The target is a CopG family transcriptional regulator from a Euryarchaeota archaeon: MATKKGNRTEHENPTFRLDISILDAIRRDSADEGLSANNLANRQLERYTEWDRLESKFGFMTLRDRMFRDMLARVSPDDLAALGREQGPIEATEYMLLRWKAISLPNFVRFVKNYAKFATQFELQHHVGEEHELVLVHSLGENWSVYLEAFMLAALERVFGIEAGSERTDESVVLTFPDVGVPASQGAE

The starting design is a 64-residue minibinder: MRYPEELTYEDAAELLIAEENGELPEEYKDLVEAIKIFLKRQLERNIFDIDDEELREMIKELIK

Modelled complex:
Amino acid sequence: MATKKGNRTEHENPTFRLDISILDAIRRDSADEGLSANNLANRQLERYTEWDRLESKFGFMTLRDRMFRDMLARVSPDDLAALGREQGPIEATEYMLLRWKAISLPNFVRFVKNYAKFATQFELQHHVGEEHELVLVHSLGENWSVYLEAFMLAALERVFGIEAGSERTDESVVLTFPDVGVPASQGAE
Amino acid sequence: MRYPEELTYEDAAELLIAEENGELPEEYKDLVEAIKIFLKRQLERNIFDIDDEELREMIKELIK
Repeated sequence: MATKKGNRTEHENPTFRLDISILDAIRRDSADEGLSANNLANRQLERYTEWDRLESKFGFMTLRDRMFRDMLARVSPDDLAALGREQGPIEATEYMLLRWKAISLPNFVRFVKNYAKFATQFELQHHVGEEHELVLVHSLGENWSVYLEAFMLAALERVFGIEAGSERTDESVVLTFPDVGVPASQGAE
Repeated sequence: MRYPEELTYEDAAELLIAEENGELPEEYKDLVEAIKIFLKRQLERNIFDIDDEELREMIKELIK
């Protein structure tokens, strides 16, 4: 079971005994998407290891995006900003401690990436130059942008003491903050 | 603006002890509040996930 040393991409070919109906669905769907069956399966297993197995600990549930958008539209922007400011530090702290057992700026960025990748609340573009730039793009309406901006700013301020810059549109939030004191030399624990 | 480099459960326990002793620096007040909310939720939901048994029991006592 040891991972082989020296491979550029560390892969193994395990054997799974799966129901034929599951395999047929994966083969059909991967072909429709232009992916190999292995790529689709691996993507779903990654979702399980990085998200789904933690779902009960985080209290996530599945909602239709139309219903969520309609609910958001009925809440005042001021109430959403207040909720975001309250929840940002709590949610980010919870995720980082549960997933990686440590609070750090690199783990905060990983938290945002995981939300984008698995919760589909927004799509993420991350640019690193002199500062971090996170561009969050979504289709959930202006009120979602209000909540997201408040959430992220409060998390950065109250967890890390960072005053981030932000810009907001009806469908996006851009965050900028310094890349300070986060050495890659320690690696993940 | 300062930020913590990395804060583990051991570091969180030290901050909680400092708070109990009235010695918590002001800049950690919001962070410690967020940590306490998280830890109390884990305890209430019976999902307290700290591998070190001695540390786990110490933290449970600090947040009661």

The site combines a helical face of the target, running from P89 to L98, with the loop from K101 to S104 and a patch around R158, V159 and F160. The binder lays its second helix across this surface, with F38 against target E94, L97 and L98. Its N-terminal loop pairs backbone to backbone with target I103, and its D49 and D51 form salt bridges with target K101. Every structure here, and every gain, loss or lack of change in binding, is computed rather than measured.

The first candidate is R45F, which replaces a second-helix arginine that only grazes target S56 and K57. Predicted binding is reduced, and the binder has no reliable placement. Such faint contacts explain little, though losing a positive charge on the helix facing target E94 may matter.

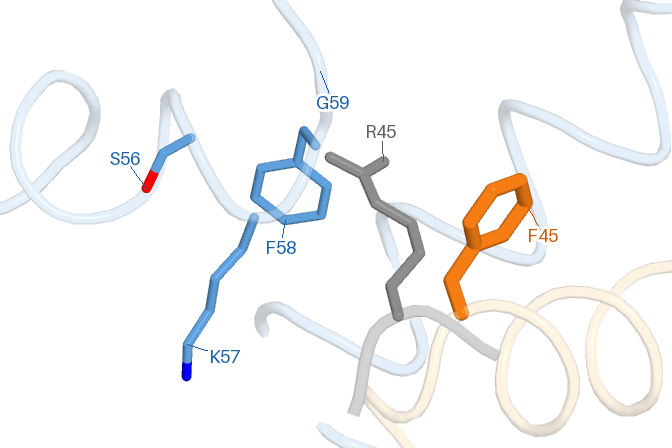
R45F beside target S56, K57 and F58, with the old side chain gray, the new one orange and target residues blue. Throughout, dashed lines are the polar contacts of just the one model drawn; only those that persist from model to model count as bonds in the text.

Next comes E6Q+L31N+I37L. In the parent, still the starting design, E6 rests on target A102 and S104, L31 on V159 and I37 on I90. Predicted affinity falls sharply, leaving no dependable model of the complex. A polar asparagine against a hydrophobic valine is a plausible cause, but the three effects cannot be separated.

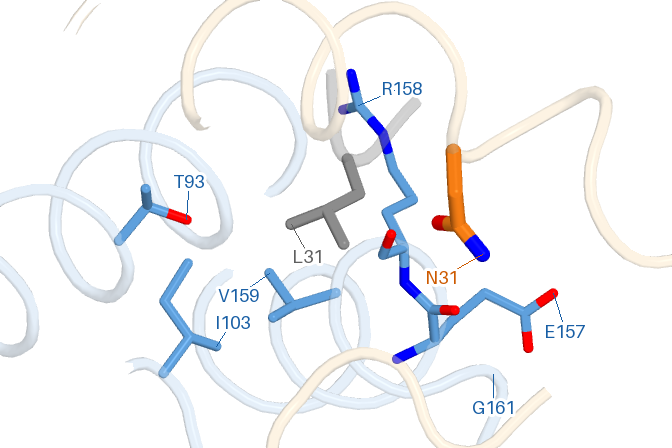
L31N, laid onto the parent's pose, near target I103, R158 and V159.

P4L+E5Q+R41E changes a loop proline with no lasting contact, a glutamate that brushes target I103, S104 and G181, and the helical arginine paired with target E94. Predicted binding is greatly reduced, and the pose becomes uncertain. I suspect the charge reversal, which would turn attraction to E94 into repulsion.

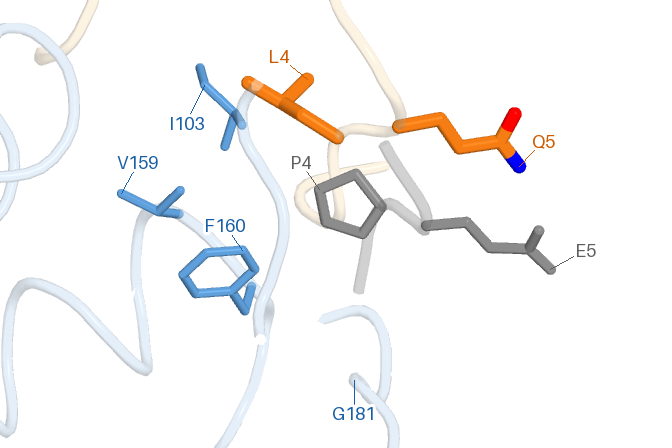
E5Q and P4L, with target I103, V159, F160 and G181.

In R2L+E5Q+Y9I, the first two positions only skim the target, whereas Y9, on the first helix, lies against target L97 and K101 and hydrogen-bonds to the L97 backbone. Predicted binding is essentially unchanged, so the parent stays. The new residues all make slight contact. Binder R45 gains a salt bridge with target E94, while D51 loses its own with K101. The tyrosine's hydrogen bond appears dispensable in this combination.

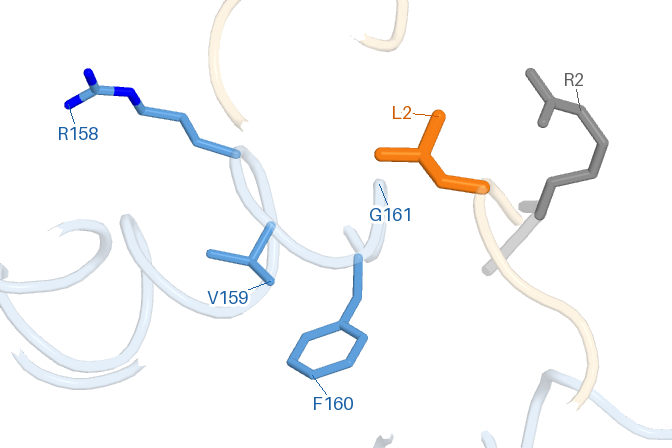
R2L near target V159, F160 and G161, with the parent laid onto the new pose.

D49N removes the charge from a loop aspartate that pairs with target K101. Predicted affinity drops steeply, and no convincing pose remains. Asparagine is nearly the same size and shape, so this single substitution argues that the negative charge itself matters.

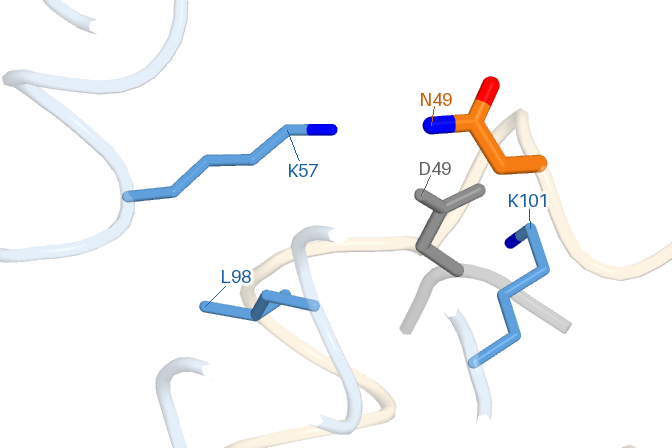
D49N, laid onto the parent's pose, with target K57, L98 and K101.

Y3H+L7N+F38L alters Y3, which sits on target F160, L7, which both lies against I103 and pairs with its backbone, and F38, on the target's helical face. Predicted binding is much reduced, with no trustworthy arrangement of the two chains. Each substitution gives up hydrophobic surface, and the loss may be cumulative.

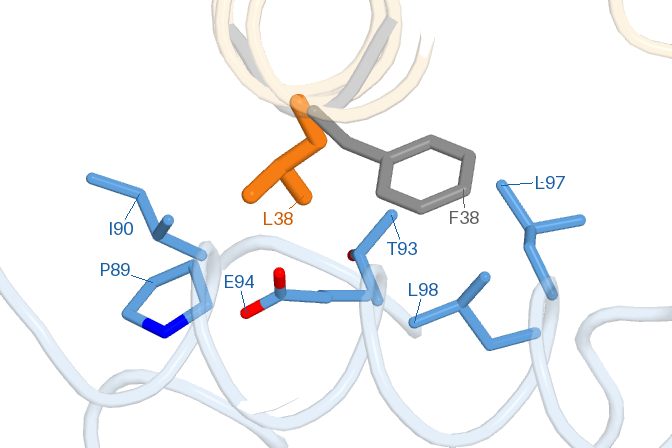
F38L, laid onto the parent's pose, among target T93, E94, L97 and L98.

F38V, on its own, replaces the ring lying against target E94, L97 and L98 with a short, branched side chain. Predicted affinity rises substantially, and this candidate becomes the parent. The valine meets target I90, T93 and E94. Elsewhere on the helix, L31 gains a backbone hydrogen bond with target R158, R41 a salt bridge with E91, and Q42 a contact with L98, although D30 loses its bridge to R158. Changes spread this widely suggest that valine's compact shape lets the whole helix settle more favorably.

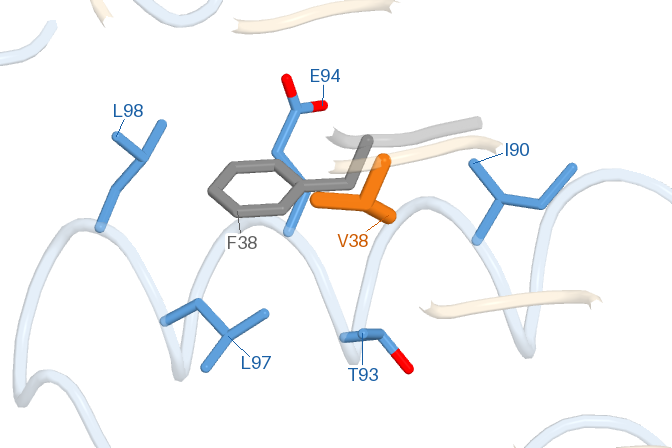
F38V with target I90, T93, E94, L97 and L98.

P4I replaces a loop proline that, in the new parent, rests on target V180. Predicted binding is about the same, and the substitution is not kept. The isoleucine just reaches target G181 and V182, while binder Y3 picks up G181, so the loop seems to trade one peripheral contact for another.

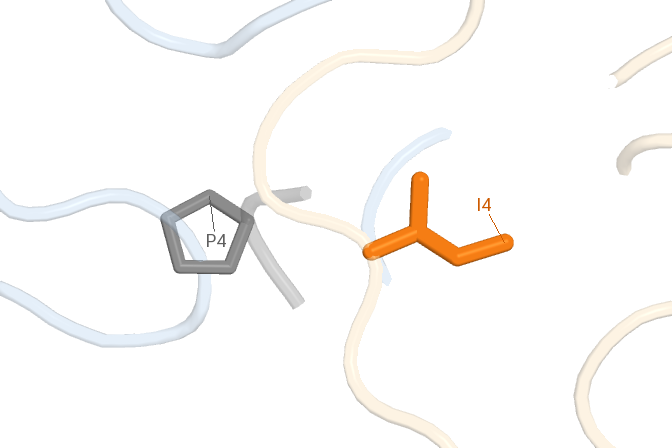
P4I, with the parent laid onto the new pose and no target residue close enough to draw.

T8D+L31M+I35L combines a loop position at the fringe of target K101 and A102 with two helical ones, L31 against V159 and I35 against I103. The parent is retained, as predicted affinity hardly moves. M31 preserves both the V159 contact and the backbone bond to R158, whereas D8 and L35 touch the target only lightly. Binder E6 gains contact with target S104, but Y9 loses its hydrogen bond and Q42 leaves L98. Position 31 apparently accepts another hydrophobic side chain.

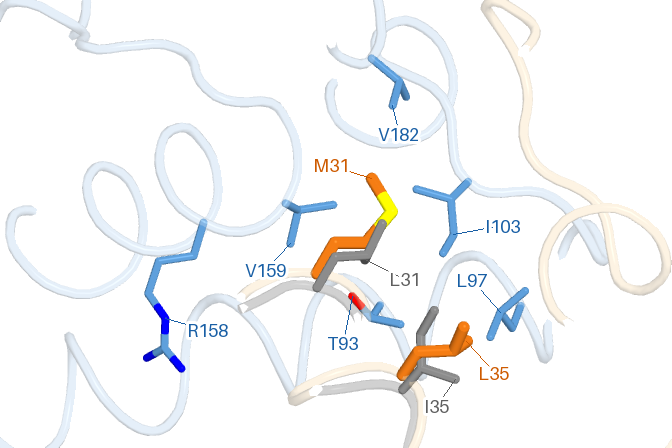
L31M and I35L, with target T93, L97, I103, R158 and V159.

K64R exchanges the binder's C-terminal lysine, which has no persistent target contact. Predicted binding is effectively unchanged, and the lysine stays. Arginine keeps the same charge and likewise finds no partner.

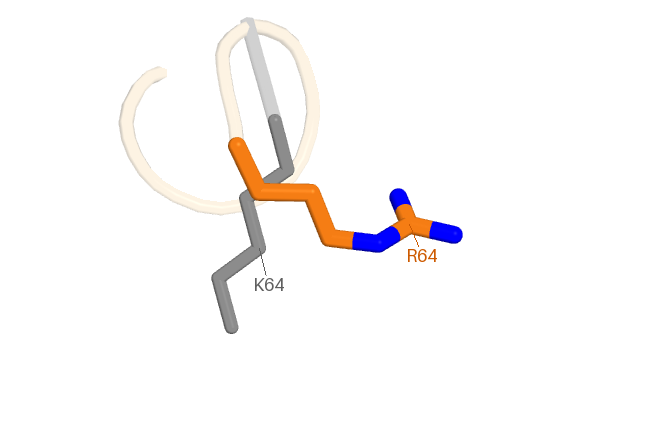
K64R, with no target residue near enough to be shown.

R2K+Y9H+V38L involves R2, at the edge of target V159 to G161, Y9, against L97 and K101, and V38, against I90, T93 and E94. There is a large fall in predicted affinity, and the binder cannot be placed with confidence. Both candidates with leucine at 38 fare badly, so its shape may fit poorly despite being smaller than phenylalanine. It is never tested alone, however, and the histidine could also contribute here.

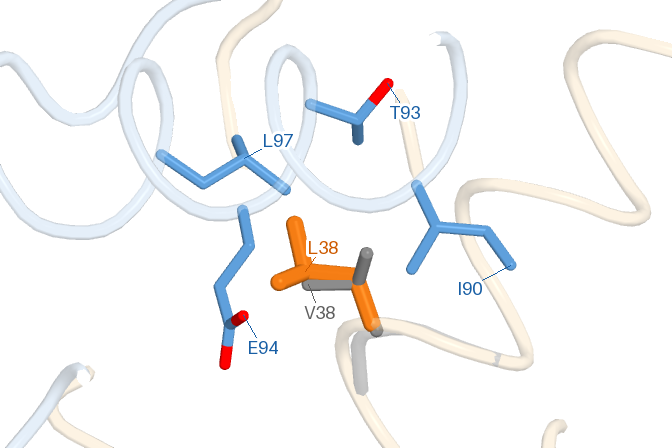
V38L, laid onto the parent's pose, with target I90, T93, E94 and L97.

With T8N+L31I+A34I, the residues replaced are the marginal T8, L31 on target V159, and a small helical alanine on target P89. Predicted binding is improved, and all three substitutions carry forward. I34 spans target P89, T93 and R158. I31 keeps V159 but loses the backbone bond to R158, and N8 stays peripheral. Filling the space around the alanine is the likeliest explanation, though no candidate isolates it.

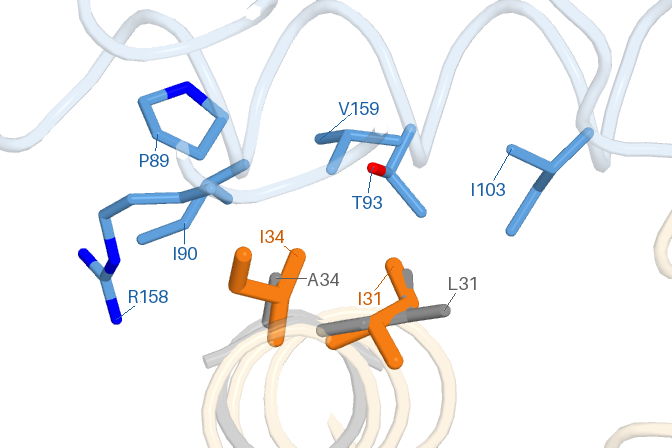
A34I and L31I, with target P89, T93, R158 and V159.

R2Q+E5L+E27S removes charges from R2, which skims target F160 and G161, E5, which skims I103, S104 and P183, and E27, a second-helix residue with no regular partner. Predicted affinity holds roughly level, leaving the parent in place. Of the replacements, only L5 reaches the target, glancing off I103. These charges seem to contribute little.

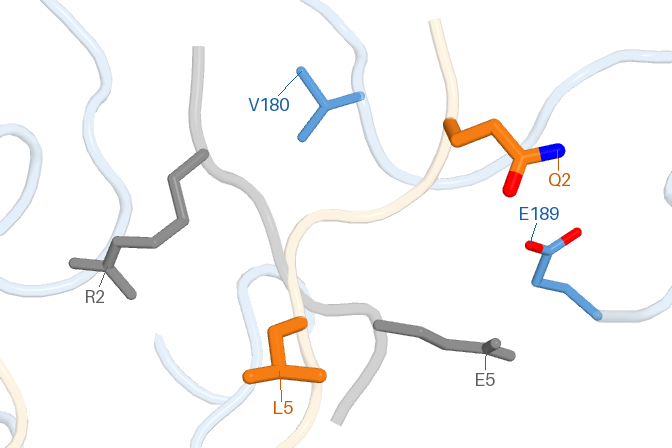
E5L and R2Q, with target V180 and E189 and the parent laid onto the new pose.

P4N+L7I+F48L changes three loop residues: P4, now in faint contact with target F160, L7, against I103, and F48, which makes no stable contact. Predicted affinity rises, making this the new parent. I7 keeps the backbone pairing with I103 but not the side-chain packing, N4 brushes V180, and L48 stays clear of the target. Binder M1 now settles on target V159 and F160. A better-seated N-terminus could account for the gain, but the contacts do not show which substitution is responsible.

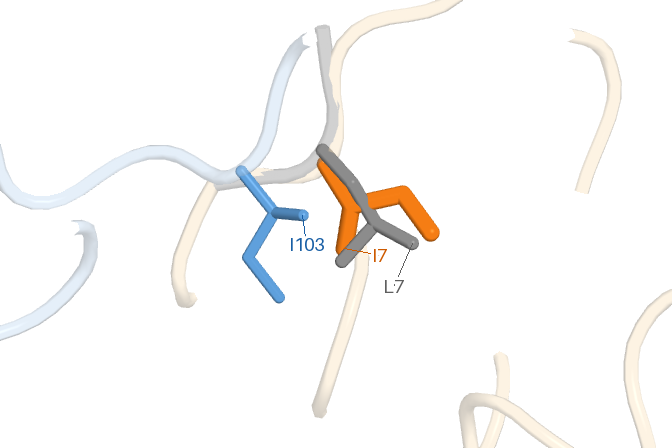
L7I beside target I103.

Y3F+N8F+I37L acts on Y3, now lying against target I162 and V180, N8, at the margin of K101 and A102, and I37, on I90. Predicted binding is reduced, and none of these is kept. F3 retains the tyrosine's contacts. F8 lies on target A102, which binder E6 no longer contacts, and L37 loosens its hold on I90. Either the displacement of E6 or poorer packing at 37 could explain the loss.

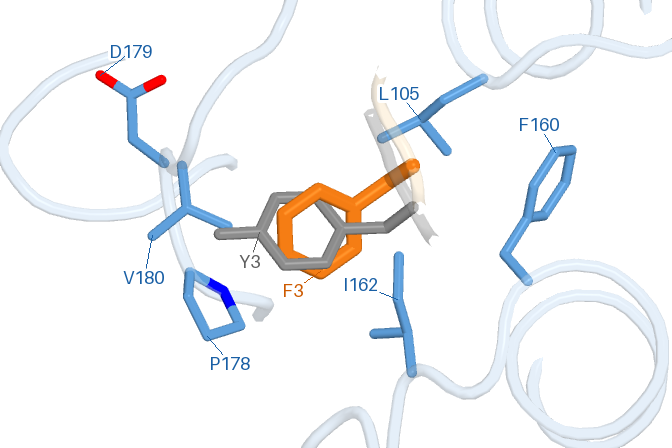
Y3F with target L105, F160, I162 and V180.

The best design overall carries P4N+L7I+T8N+L31I+A34I+F38V+F48L. Its predicted binding is greatly improved over the start, and its interface is modelled with confidence: MRYNEEINYEDAAELLIAEENGELPEEYKDIVEIIKIVLKRQLERNILDIDDEELREMIKELIK

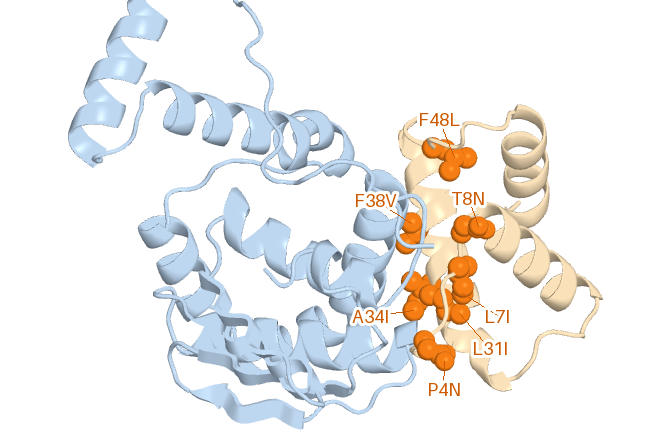
The final complex, with the target pale blue, the binder pale orange and side chains that differ from the start as orange spheres.

For this target, the predictions favor a binder helix faced with branched hydrophobic side chains. Valine at 38, against target I90, T93 and E94, has the clearest support. Around it, I34 covers target P89, T93 and R158, I37 meets I90, I35 meets I103, and I31 reaches both I103 and V159. The N-terminal loop of the best design keeps its backbone pairing with I103 at position 7, with M1 and Y3 on the target's hydrophobic patch of V159, F160, I162 and V180.

Complementary charges border this core. The predictions favor aspartate at 49 for target K101 and arginine at 45, which ends up paired with target E94, while binder E33 meets target R158. Binder positions 2, 5, 27 and 64 look tolerant. The substitutions to avoid are D49N and R45F, each of which lowers predicted binding on its own. Leucine at 37 or 38, asparagine at 7 or 31 and glutamate at 41 also look unfavorable, though the evidence against them comes only from combinations.